Single-residue replacements in a nanobody designed against UPF0102 protein EYP17_01920

The target was the bacterial UPF0102 protein EYP17_01920.

Target sequence: MKRTERGKFGEDVAVRWLEGKGIKILAKNFKVRGGEVDLVAQEGDVLAFVEVKTGRPWAFGPPESWVTPRKRKHLVRAARSYLAKNPWDGEVRFDVLAVEVRGDEVHVRHLRDAFRPE

Starting nanobody (VHH), numbered sequentially along the chain: QVQLVETGGGLVQTGGSLRLSCKASGRTSSILINGWFRQAPGKERDFVAKIVVRDGSTTYADSVKGRFTISRDNASNMVYLLMNNLKPEDTAVYYCAAKVRISATGRIIDVEDYWGQGTQVTVSS

Modelled complex:
Amino acid sequence: MKRTERGKFGEDVAVRWLEGKGIKILAKNFKVRGGEVDLVAQEGDVLAFVEVKTGRPWAFGPPESWVTPRKRKHLVRAARSYLAKNPWDGEVRFDVLAVEVRGDEVHVRHLRDAFRPE
Amino acid sequence: QVQLVETGGGLVQTGGSLRLSCKASGRTSSILINGWFRQAPGKERDFVAKIVVRDGSTTYADSVKGRFTISRDNASNMVYLLMNNLKPEDTAVYYCAAKVRISATGRIIDVEDYWGQGTQVTVSS
Repeated sequence: MKRTERGKFGEDVAVRWLEGKGIKILAKNFKVRGGEVDLVAQEGDVLAFVEVKTGRPWAFGPPESWVTPRKRKHLVRAARSYLAKNPWDGEVRFDVLAVEVRGDEVHVRHLRDAFRPE
Repeated sequence: QVQLVETGGGLVQTGGSLRLSCKASGRTSSILINGWFRQAPGKERDFVAKIVVRDGSTTYADSVKGRFTISRDNASNMVYLLMNNLKPEDTAVYYCAAKVRISATGRIIDVEDYWGQGTQVTVSS
């Protein structure tokens, strides 16, 4: 599976899984200059900006390494731009959703609150 | 809950060998993948090796390929890491890991990762 196809597959799985958990998807692939976020989702009173990672089990290293400092900056920039256009009074959170594929098995791990912006 | 306890760490000379053991207890029938990670001083925890419980397939980090062997005894829920031709850069705390099924709907499996307390391996010059 090509890298681009793997990314689209992972995002499609992420959407289905999150919606199956009652989490509402508000936006996909939101991009601004110097920032992007794979999914913007609402879990109750929380607005979550979700990074989706796709690969084989444990391909991403340990949880603390899933979002690099550079990626954190890009996620925060995208979130601020989204919030300027879509005001939100509740809590804001940055999440990672790991989609791990082996053969016909798909493993999902949702890491809520993966980091906090400064 | 799954509990993992590592044993077998210690001090060994460059070029030597060591075998780490990990005993899994608790909800062991829900373990999908066992693995080993390591953390050197001042570094993040790095992947070393994994073994898939269902079919026994293995994967290794490039830095240990050909030197380390992961294996699993299904009857005892023991996981092993045989480390040959050890080098000073292999010095680290080694952690046993398990990826455990929490729930499943069709082909999508909700998982969690469990970790042991770690065992120190020190490779002297």

Nothing was measured in the laboratory; all structures and all effects on binding were predicted by a model.

The first step, A98→P in CDR3, made the nanobody far less likely to bind, by the model. Binder A98 had only grazed target W58, and with proline the complex could not be modelled reliably. So small a contact hardly explains the loss. Proline restricts the backbone and lacks an amide hydrogen, so it may have distorted the base of the loop. Alanine was retained.

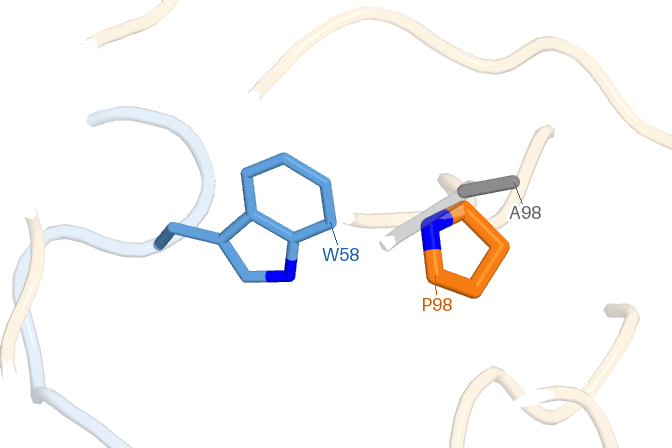
Binder A98→P near target W58, with the variant laid onto the earlier pose and, as in all close-ups, the old side chain gray, the new one orange and target residues blue. Each close-up shows one of several predicted models, with close polar atoms joined by dashes; the discussion ignores those that don't recur across predictions.

With D55→E in CDR2, predicted affinity was essentially unchanged. Binder D55 had formed a salt bridge with target R102, whereas glutamate found no consistent partner. Neighbouring binder R54 lost its salt bridge to target E105 but also escaped the like charge of R102. These effects may have cancelled, or the contacts may have mattered little. The parent sequence, meaning the best design up to that point, stayed as it was.

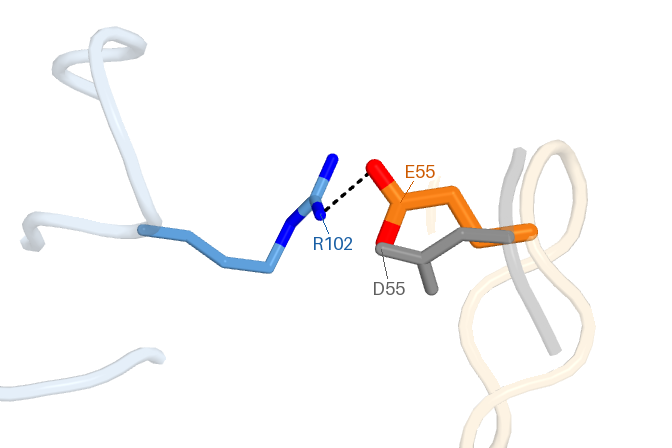
Binder D55→E beside target R102.

Replacement I109→V in CDR3 decreased predicted affinity. Both residues made backbone hydrogen bonds with target V106 and V108, pairing with a target strand, and both rested against target H107. Binder R107 even gained a contact with target D104. The contacts therefore did not explain the decrease, although valine, one carbon smaller, may have covered the strand less fully. Isoleucine was kept.

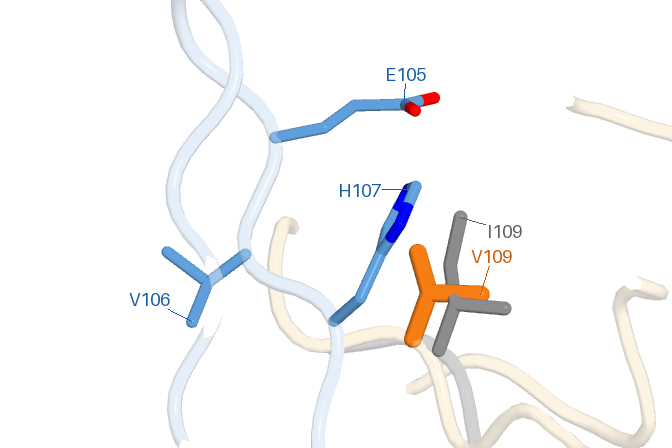
Binder I109→V with target E105, V106 and H107.

The variant carrying I108→L in CDR3 was expected to bind about as well as the parent sequence. Binder I108 lay against target W17, in a helix, and target V108, in the strand. Leucine kept the tryptophan contact and touched V106 instead of V108, suggesting that this hydrophobic patch accepted either isomer. The replacement was not carried forward.

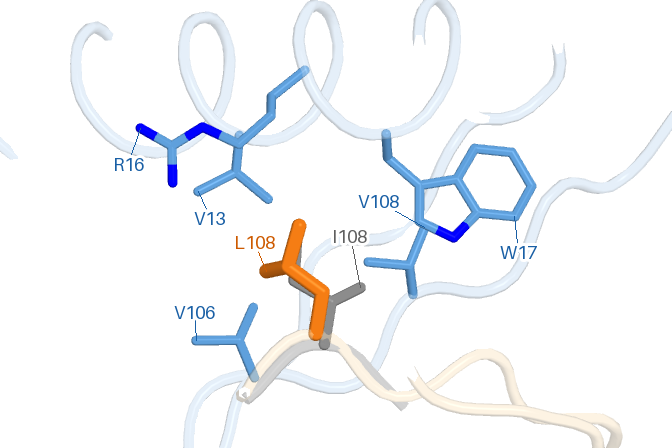
Binder I108→L among target V13, R16, W17, V106 and V108.

The charge reversal K99→E in CDR3 increased predicted affinity. Binder K99 had touched target W58 and formed a salt bridge with target E100. Glutamate still touched W58, but it also lay against target R109 and formed salt bridges with both that arginine and target R102. In exchange, it sat near the like charge of E100, binder L32 lost contact with target H107, and binder I33 and K50 lost theirs with target P57. Pairing with the arginines apparently outweighed these costs, and the variant became the parent sequence.

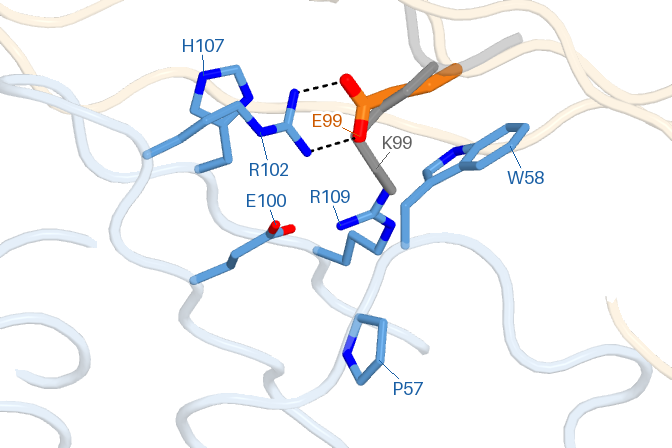
Binder K99→E with target P57, W58, E100, R102, H107 and R109.

On this background, I109→S was expected to give a weaker binder. Binder I109 now lay across target E105 and H107. Serine preserved the backbone hydrogen bonds to target V106 and V108 and the H107 contact, but no longer reached E105. Together with the valine result, this suggested that the position needed nonpolar bulk as well as backbone pairing. The replacement was discarded.

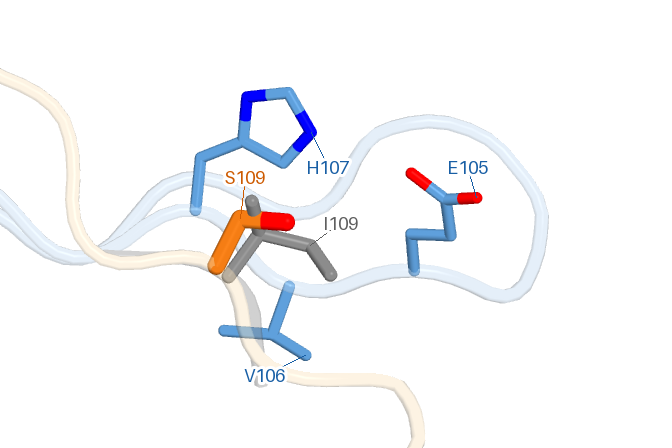
Binder I109→S beside target E105, V106 and H107.

Predicted affinity fell with D113→E in CDR3. Binder D113 had hydrogen-bonded to target W58 and formed a salt bridge with target R109. The longer glutamate kept the bridge and touched target F60, but lost the hydrogen bond. Binder E99 also lost its own bridge to R109, while binder R107 gained one to target D104. The shorter acid probably let the two binder carboxylates share R109 more easily, and it remained in the parent sequence.

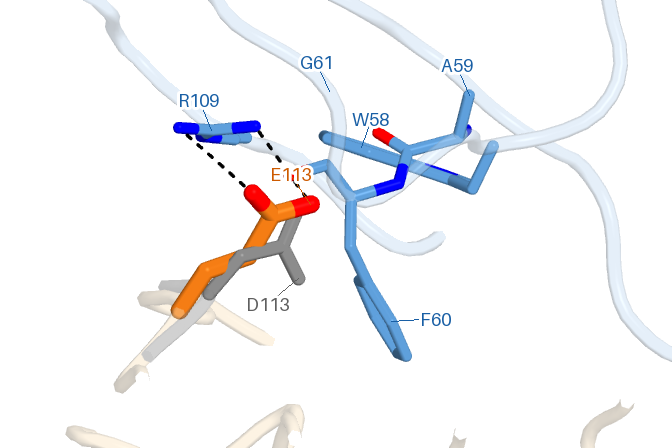
Binder D113→E with target W58, A59, F60, G61 and R109.

The next step, V111→A in CDR3, left the nanobody less likely to bind, by the model. Binder V111 had fitted against target H107 and R109 while its backbone hydrogen-bonded to target V108. Alanine kept only the backbone interaction, and binder D113 ceased to pack against R109. A salt bridge gained between binder R54 and target E105 seemingly could not make up for the lost packing. Valine stayed.

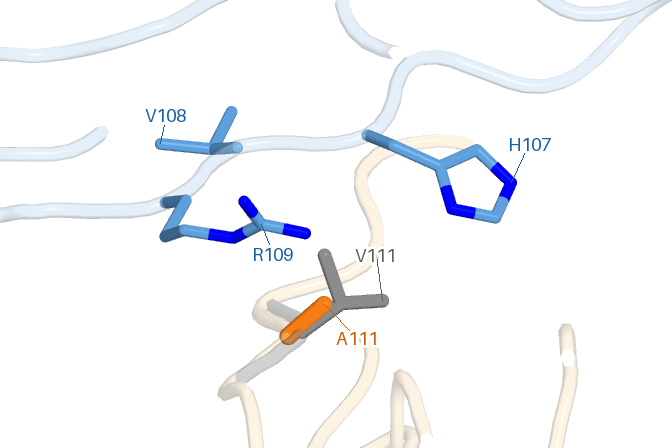
Binder V111→A opposite target H107, V108 and R109.

Enlarging the same side chain, V111→L, lowered predicted affinity. Leucine reproduced valine's contacts with target H107, V108 and R109, and binder E99 was no longer close to the like charge of target E100, so the contacts offered no clear cause. Valine's compact, β-branched shape, which favors extended backbones, may have suited the strand pairing better. The parent sequence was unchanged.

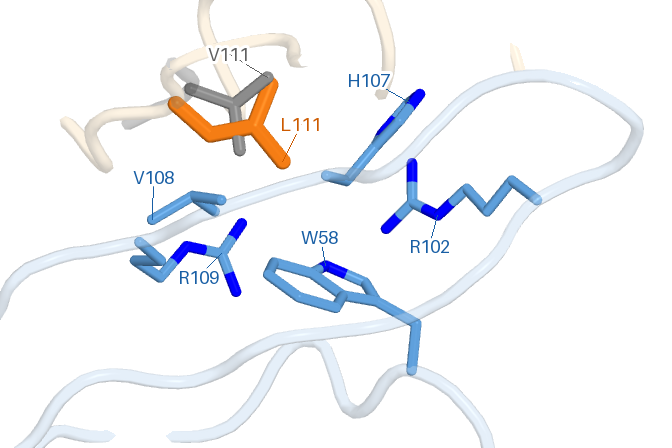
Binder V111→L with target W58, R102, H107, V108 and R109.

The V111→P variant was expected to be a much weaker binder. Valine had engaged target H107, V108 and R109, whereas the proline variant had no dependable placement on the target. Proline cannot donate a backbone hydrogen bond and fits poorly in a strand, so it plausibly disrupted the pairing at target V108. It was not adopted.

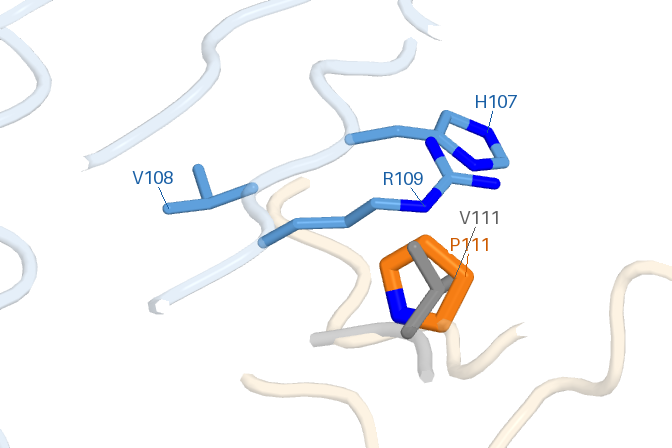
Binder V111→P near target H107, V108 and R109.

Replacement E99→H sharply decreased predicted affinity. Histidine touched target W58 and hydrogen-bonded to both W58 and target E100, but the salt bridges to target R102 and R109 were gone. Binder I33 and K50 regained their contacts with target P57, and binder V52 touched R102, without rescuing the variant. Since lysine and histidine both engaged E100 and both fared worse than glutamate, a negative charge facing the arginines appeared to be what counted. Glutamate was retained.

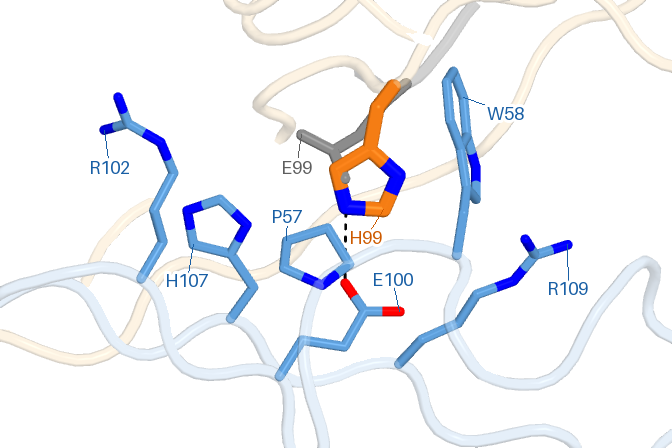
Binder E99→H among target P57, W58, E100, R102, H107 and R109.

After V111→E, the model judged binding less likely. Glutamate kept the backbone bond to target V108 and the contact with target H107, and it added a hydrogen bond to H107 and a salt bridge to target R102. However, it lacked valine's contact with target R109. The new polar interactions may not have repaid the cost of taking a carboxylate partly out of water and giving up valine's shape. The replacement was set aside.

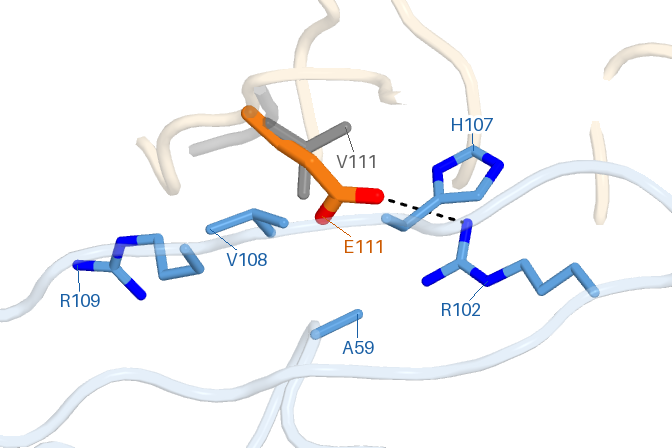
Binder V111→E with target A59, R102, H107, V108 and R109.

Introducing R107→M in CDR3 made no appreciable difference to predicted affinity. Binder R107 had held target V106 through a backbone hydrogen bond, which methionine preserved while adding contacts with target D104 and E105. The position thus seemed to contribute mainly through its main chain. Arginine remained in the parent sequence.

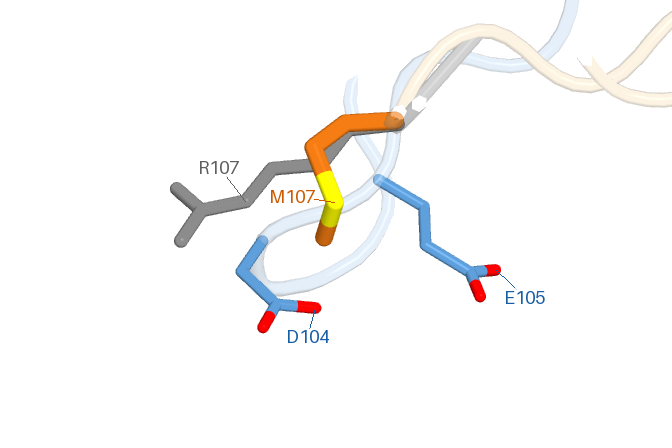
Binder R107→M beside target D104 and E105.

With D110→E in CDR3, the nanobody was expected to be a stronger binder. Both acids lay against target W17 and formed a salt bridge with target K21, so the local contacts did not account for the gain. The new contact arose elsewhere, between binder framework residue W115 and target P62. The extra methylene may have let the acid reach K21 more comfortably and the nanobody settle slightly differently. This variant became the parent sequence.

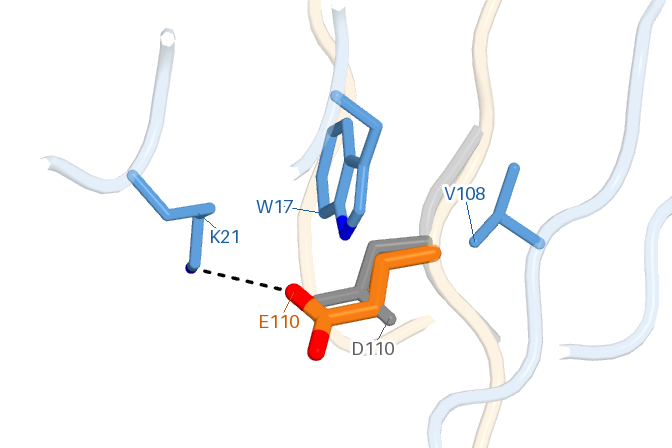
Binder D110→E with target W17, K21 and V108.

Exchanging an acid for its amide, D113→N, decreased predicted affinity. Binder D113 had rested against target R109 and formed a salt bridge with it. Asparagine made only a hydrogen bond to that arginine, although it also touched target F60 and hydrogen-bonded to the backbone of target G61, and binder K50 gained a contact with F60. These loop contacts apparently did not substitute for the charge pair, and aspartate was kept.

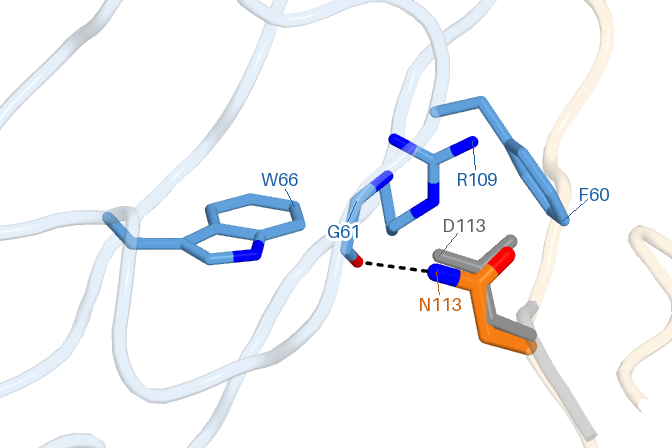
Binder D113→N among target F60, G61, W66 and R109.

The best design overall carried K99→E and D110→E. By the model, it was far more likely to bind than the starting nanobody, and its interface was predicted with moderate confidence.

Final sequence: QVQLVETGGGLVQTGGSLRLSCKASGRTSSILINGWFRQAPGKERDFVAKIVVRDGSTTYADSVKGRFTISRDNASNMVYLLMNNLKPEDTAVYYCAAEVRISATGRIIEVEDYWGQGTQVTVSS

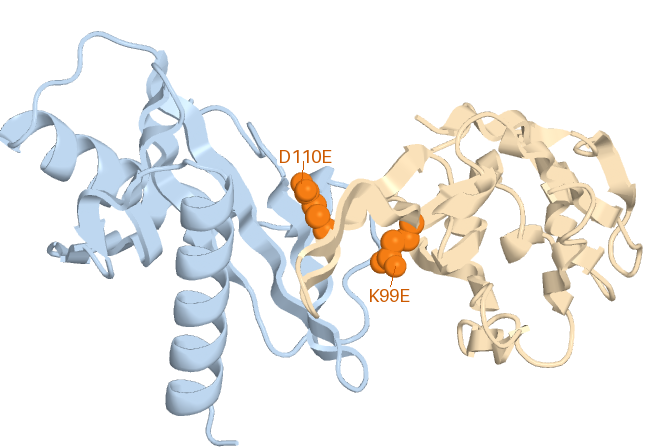
The whole final complex, with the target pale blue, the binder pale orange and the side chains from K99→E and D110→E as orange spheres.

Taken together, the predictions favored a binder whose CDR3 paired with the target strand at V106 and V108 through the backbones of binder positions 107, 109 and 111. Position 107 tolerated arginine or methionine, and position 108 accepted isoleucine or leucine against target W17. Position 109 preferred isoleucine to smaller residues over target E105 and H107, and position 111 preferred valine, against target H107 and R109, to every alternative tried. Binder framework residues F37, R45 and W115 and CDR2 residue K50 covered target loop residues W58, G61 and P62, but their preferences were not tested.

Around this core, the predictions favored acids facing the target's basic residues: glutamate at binder position 99 for target R102 and R109, glutamate at 110 for target K21, and the shorter aspartate at 113 for target R109. They argued most strongly against proline at binder positions 98 and 111 and histidine at 99. They also disfavored lysine at 99, a smaller side chain at 109, a smaller, larger or acidic one at 111, and a longer or neutral one at 113, even when the replacement brought new contacts.